# Reading a binder's interface with PRC1, side chain by side chain

A tryptophan, with its broad, flat ring, sits partway along a helix in protein regulator of cytokinesis 1 (PRC1), here from the gray squirrel, Sciurus carolinensis. This stretch of PRC1 was the target for an 85-residue helical minibinder.

Target sequence: MKKVIEAIRVELARYWNQCFYSQEQRQVFAPYYAEDYTENLLQLHDAEIVWLRNYYEVHKELFEGVQKWEESWRLFLEFERKASDPSRFTNQGGNLLKEEKQ

Starting binder: DDEDEDEDEASDRSAMQAILRPHILILVELVVLVLRHVGDHGGGGDDEYEYIQLKRIIRRLRSKFEIFMRIVKRRSRRDRRRRRR

Folding the sequences together gives this model.
């Protein structure tokens, strides 16, 4: 019983990641933290996974769109960070490093 | 002072635009998807989880977009200052 519920908890975390759940949203499912490994606890976990899987499939285009945008955002930030790095442009005077971070 | 708008800076701007263009297009598509979900649910009576998550996605997008616009505005100001000299 315990090993099965622990395996489901790993899968729950995967679904939560795919649906962009915050920590606060994950805490709503209180059975995740229970230590009484009963058939009822297993049924609660199974019902949650089934619901999350369907939720993801119904809105797959939306969640995949968010994932695409997040990857594009990460690429943008990386290029902006490199463009601001004085060591990459050794010939820069460093004037941009004054007091502008605030 | 420095008039070297040479190929290194032009190449960096081309690489930046190559990232900005797809990023903006992906955002526009995502906004359309979000608006469809809002229109379909009409204020959300059927699925509380869907309504809550949609609000969170909108908030997440808005927050990152505000950061994006600040970065773009800062680069534009720096470019104008260098040109005026």
């Amino acid at each position: 019983m315990k090993k099965v519920i622990e395996a489901i908890r790993v899968e729950l975390a995967r679904y939560w990641n795919q649906c962009f759940y915050s920590q606060e949203q994950r805490q709503v499912f209180a059975p995740y933290y229970a230590e009484d490994y009963t058939e009822n606890l297993l049924q609660l976990h199974d019902a949650e996974i089934v619901w999350l899987r369907n939720y993801y499939e119904v809105h797959k285009e939306l969640f995949e769109g968010v994932q695409k945008w997040e990857e594009s955002w990460r690429l943008f930030l990386e290029f902006e960070r490199k463009a601001s790095d004085p060591s990459r442009f050794t010939n820069q005077g460093g004037n941009l490093l004054k007091e502008e971070k605030q | 002072d420095d008039e070297d708008e040479d190929e290194d800076e032009a190449s960096d701007r081309s690489a930046m635009q190559a990232i900005l263009r797809p990023h903006i297009l992906i955002l526009v598509e995502l906004v359309v998807l979000v608006l469809r979900h809002v229109g379909d649910h009409g204020g959300g009576g059927d699925d509380e989880y869907e309504y809550i998550q949609l609000k969170r996605i909108i908030r997440r997008l808005r927050s990152k977009f505000e950061i994006f616009m600040r970065i773009v505005k800062r680069r534009s100001r720096r470019d104008r200052r260098r040109r005026r000299r």

Every structure and binding outcome below was computed, not measured. A script chose the substitutions and applied them to the current lead, meaning the best design so far. At first that was the starting binder, which the model could not place reliably on the target.

## 1. Position 53

The predicted effect of Q to F at position 53 on binding was detrimental. This swapped a polar amide for an aromatic ring in the binder's second helix. Neither version docked convincingly, so no contacts explained the result.

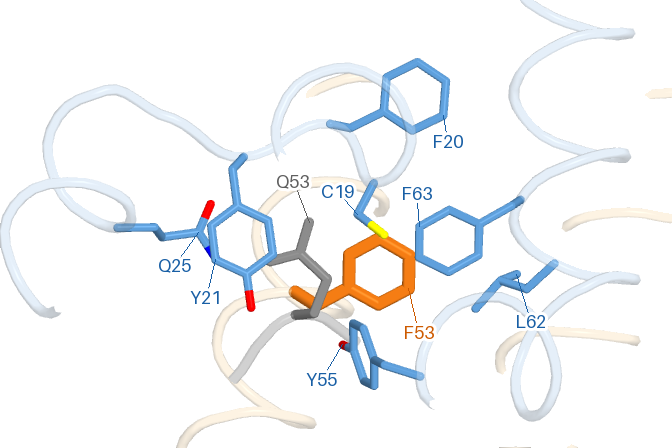
Q to F at position 53 near target Y21, Q25 and Y55, with the old side chain gray, the new one orange and target residues blue. Throughout, dashed lines are the polar contacts of just the one model drawn; the text goes by what most predictions agree on, which may be fewer bonds.

## 2. Positions 27 and 30

With L to N at position 27 and L to T at position 30, the binder was predicted to hold less tightly than the current lead. Both made the first helix less hydrophobic, but there was still no dependable structure to interpret.

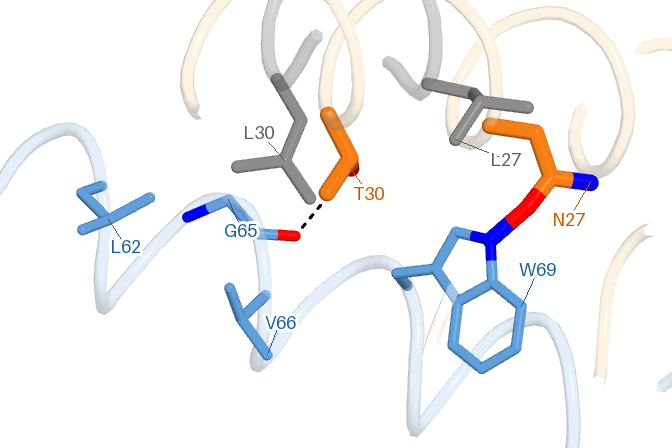
L to N at position 27 and L to T at position 30, near target L62, V66 and W69.

## 3. Position 71

For I to F at position 71, the computed call was a loss. Placement was uncertain with either side chain on the second helix, leaving the cause unknown.

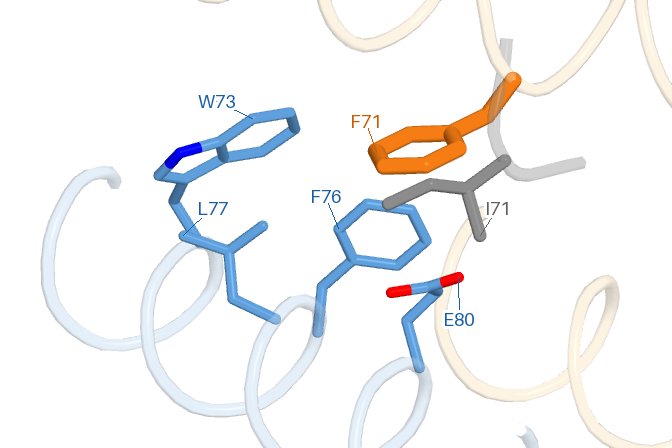
I to F at position 71, near target W73, F76, L77 and E80.

## 4. Position 49

The modelled outcome for Y to R at position 49 was a gain over the current lead. A credible complex appeared, with binder R49, on the second helix, forming a salt bridge to target E48 and resting against target W51. Arginine offers both a positive charge and a flat surface, which plausibly suited an acid beside a ring. This became the current lead.

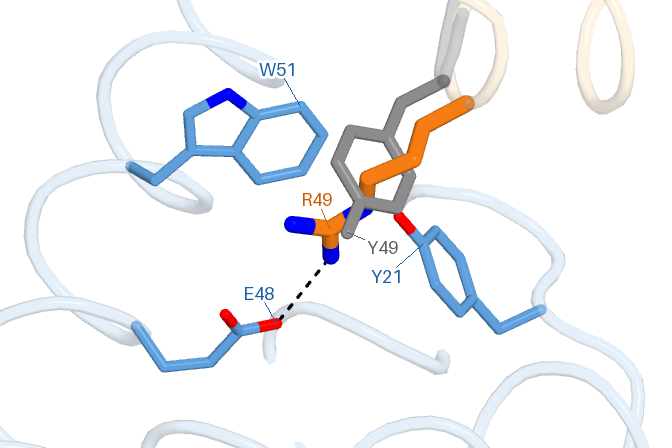
Y to R at position 49, near target Y21, E48 and W51.

## 5. Positions 27 and 29

According to the model, L to I at position 27 with E to A at position 29 likely diminished binding. Binder L27 had leaned on target W69, and binder E29 had paired with target K68. The variant lost its reliable placement, perhaps through the altered shape, the missing charge or both.

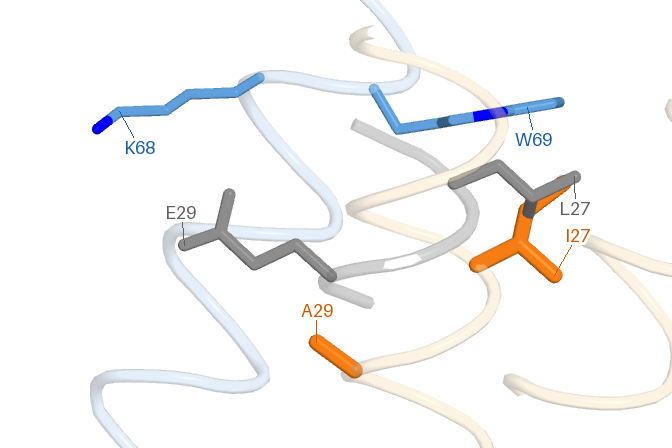
L to I at position 27 and E to A at position 29, near target K68 and W69.

## 6. Position 71

Relative to the current lead, now carrying R49, I to F at position 71 made a poorer predicted binder. Binder I71 had lain against target F76 and E80, whereas the variant could not be docked with confidence. The larger ring may not have fitted this particular arrangement.

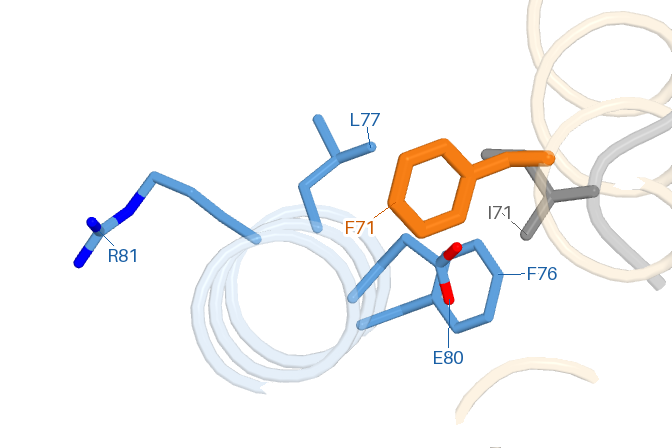
I to F at position 71, overlaid on the earlier design's pose, near target F76, L77 and E80.

## 7. Positions 56 and 60

The predicted effect of R to A at position 56 with R to K at position 60 was neutral. On the second helix, A56 still touched target Q25 but lost the arginine's hydrogen bond. Binder K60 gave up the salt bridge to target E70 and only grazed target F20. Neither arginine seemed essential, but the current lead stayed.

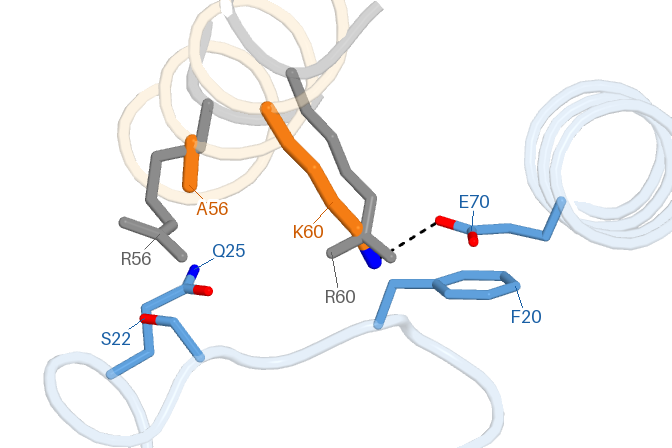
R to A at position 56 and R to K at position 60, near target F20, Q25 and E70.

## 8. Position 26

The variant with I to D at position 26 was expected to bind less tightly than the current lead. Binder I26 had nestled against target K68 and W69, and with aspartate no trustworthy complex formed. Despite the nearby lysine, a short, charged side chain was probably a poor substitute against the ring.

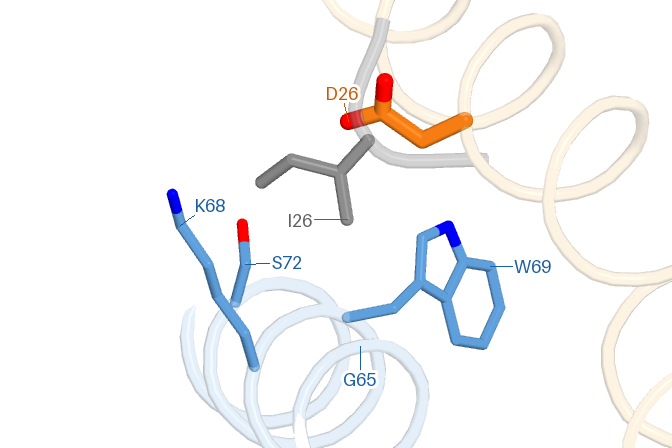
I to D at position 26, near target K68, W69 and S72.

## 9. Positions 34, 61 and 71

For V to A at position 34, L to D at position 61 and I to V at position 71, the computed call was a loss. Binder V34 had brushed target L62, while binder L61 had met target W69 and binder I71 had met target F76 and E80. Docking became uncertain. A charge beside W69 was a plausible cause, though all three substitutions removed hydrophobic surface.

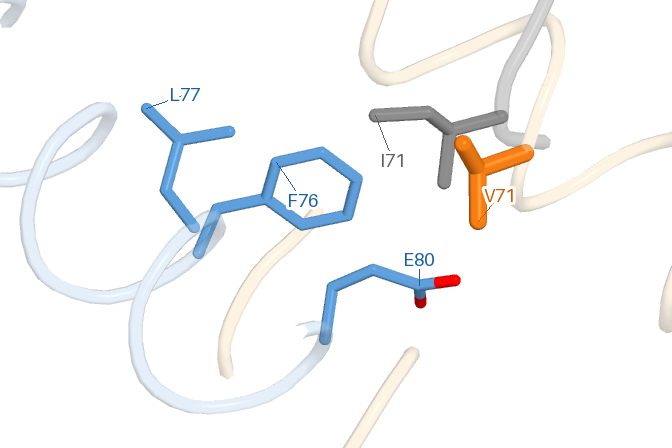
I to V at position 71, overlaid on the earlier design's pose, near target F76, L77 and E80.

## 10. Positions 16 and 26

Against the current lead, M to S at position 16 with I to L at position 26 was a modelled loss. Binder M16 had covered target F76 and F79, which a small, polar serine could hardly do. Leucine also changed the shape facing target K68 and W69, so either might explain why the placement became unreliable.

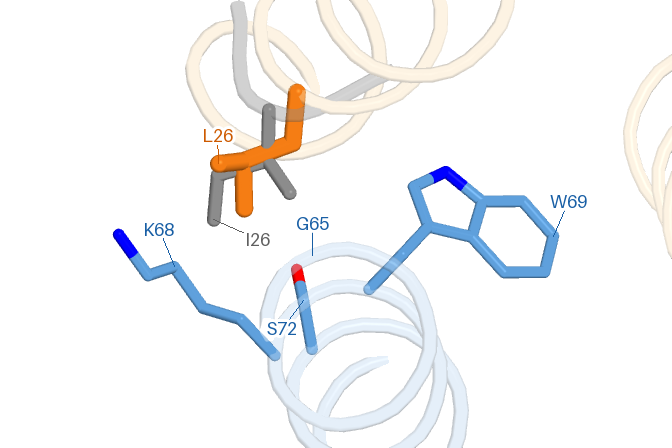
I to L at position 26, near target K68, W69 and S72.

## 11. Positions 32 and 60

The model suggested that V to N at position 32 with R to Y at position 60 likely enhanced binding. Binder position 32 made no consistent contact either way. Binder Y60 replaced the salt bridge to target E70 with a hydrogen bond and close packing, while binder K64 let go of E70. Tyrosine's ring and hydroxyl offered the likelier explanation, though it was not tested alone. Both substitutions were carried forward.

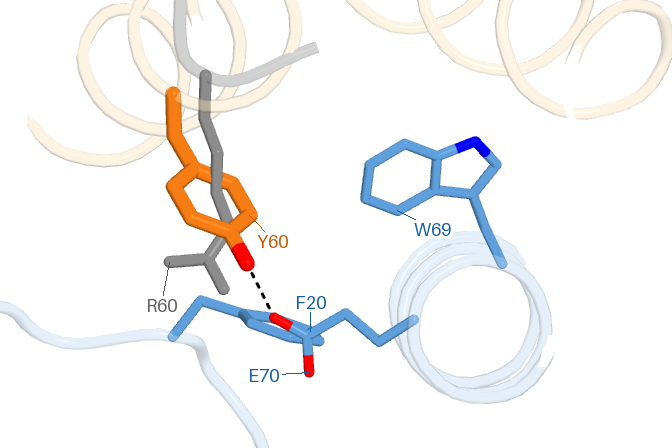
R to Y at position 60, near target F20, W69 and E70.

## 12. Positions 19, 64 and 85

Together, I to E at position 19, K to L at position 64 and R to Q at position 85 made a far poorer predicted binder than the current lead. Binder I19 had sat against target S72, W73 and F76, binder K64 had lain along target W69 and W73, and binder R85 had no lasting contact. No credible complex remained. An acid among aromatic rings was the leading suspect, but was not isolated.

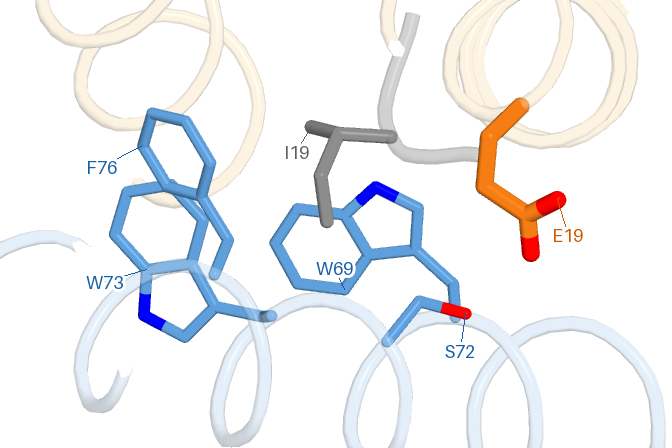
I to E at position 19, overlaid on the earlier design's pose, near target W69, W73 and F76.

## 13. Position 12

The predicted effect of D to L at position 12 was favorable. The aspartate had made no stable contact, whereas binder L12 reached target F76, F79 and E80. Nearby, binder D8 gained a salt bridge to target K82. Leucine apparently extended the first helix's hydrophobic face over the phenylalanines, and this became the current lead.

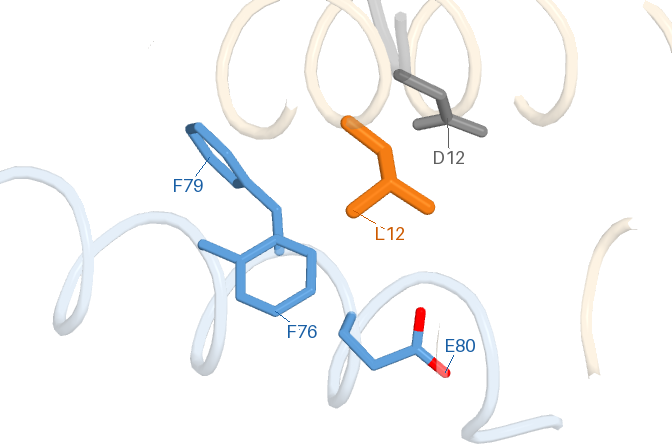
D to L at position 12, near target F76, F79 and E80.

## 14. Position 68

The variant with F to V at position 68 was predicted to bind more tightly than the current lead. Binder F68 had pressed on target W73 and F76, while V68 met target W69 and W73. The binder shifted, bringing its L20 onto W73 and F76 and drawing its L12 off F76. The smaller side chain may have let the helices settle better, and it was kept.

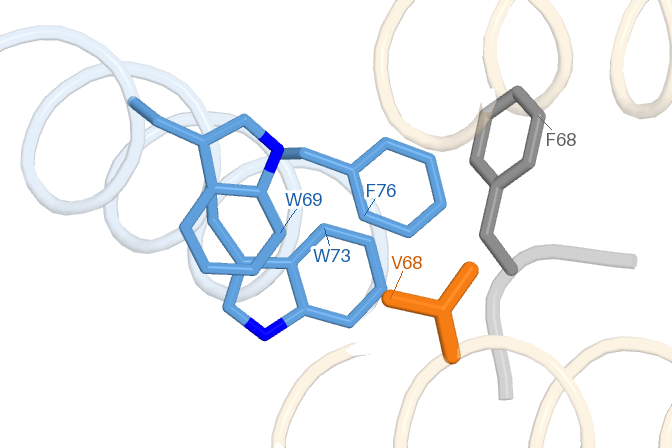
F to V at position 68, near target W69, W73 and F76.

## 15. Positions 16, 71 and 75

For M to I at position 16, I to F at position 71 and R to Y at position 75, the computed call was a gain. Binder I16 kept methionine's contact with target F76. Binder F71 spread across target W73, F76, L77 and E80, where isoleucine had reached only W73. Binder Y75 traded a salt bridge to E80 for a hydrogen bond and packing.

All three were carried forward. F71 had twice fared worse alone, so the shift accompanying V68 may have made room for it, or the other substitutions may have supplied the gain.

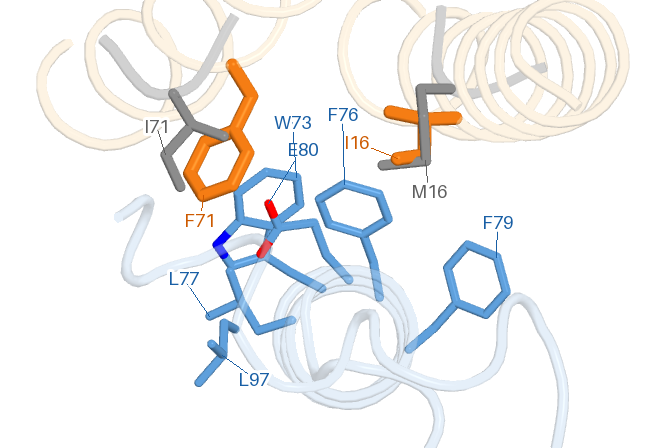
M to I at position 16 and I to F at position 71, near target W73, F76, L77 and E80.

## 16. Position 19

The modelled outcome for I to M at position 19 was a wash. Both side chains rested on target F76 and F79, and binder H23 newly touched F76. Either hydrophobic shape seemed to serve, and the current lead kept isoleucine.

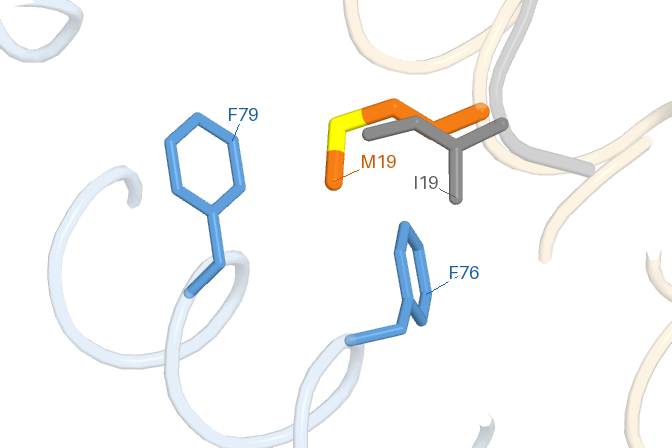
I to M at position 19, near target F76 and F79.

## What this target wants

Design 15 was the best overall, with a confidently modelled interface and far better predicted binding than the start.

Final binder: DDEDEDEDEASLRSAIQAILRPHILILVELVNLVLRHVGDHGGGGDDEREYIQLKRIIRYLRSKFEIVMRFVKRYSRRDRRRRRR

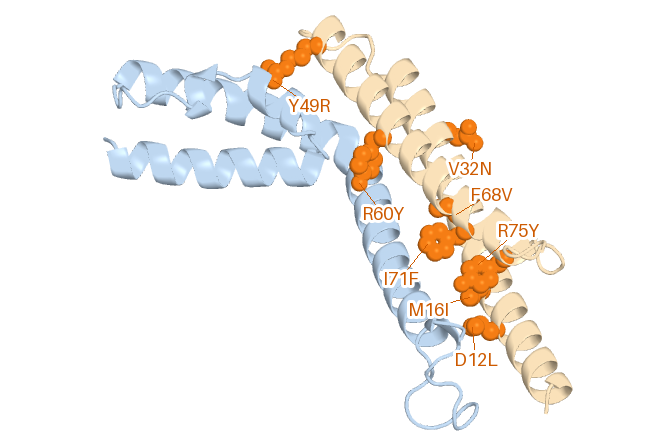
The final complex, with the target pale blue, the binder pale orange and side chains that differ from the start as orange spheres.

The predictions favored a long hydrophobic face over target W69, W73, F76 and F79. The binder's first helix supplied aliphatic side chains at 12, 16, 19, 20, 26, 27 and 30, with H23 hydrogen bonding to target W69 and S72. On the second helix, L61 met target V66, and a compact V68 accompanied the larger F71, a ring favored only alongside other changes.

Around that face, the predictions favored arginine at 49 for target E48 and W51, and the best design used tyrosines at 60 and 75 to hydrogen bond with target E70 and E80.

Designs placing acids at 19, 26 or 61, or small polar residues at 16, 27 or 30, all fared worse, though only aspartate at 26 was tested alone. The model's preference was to keep those positions hydrophobic and point charged side chains at polar partners.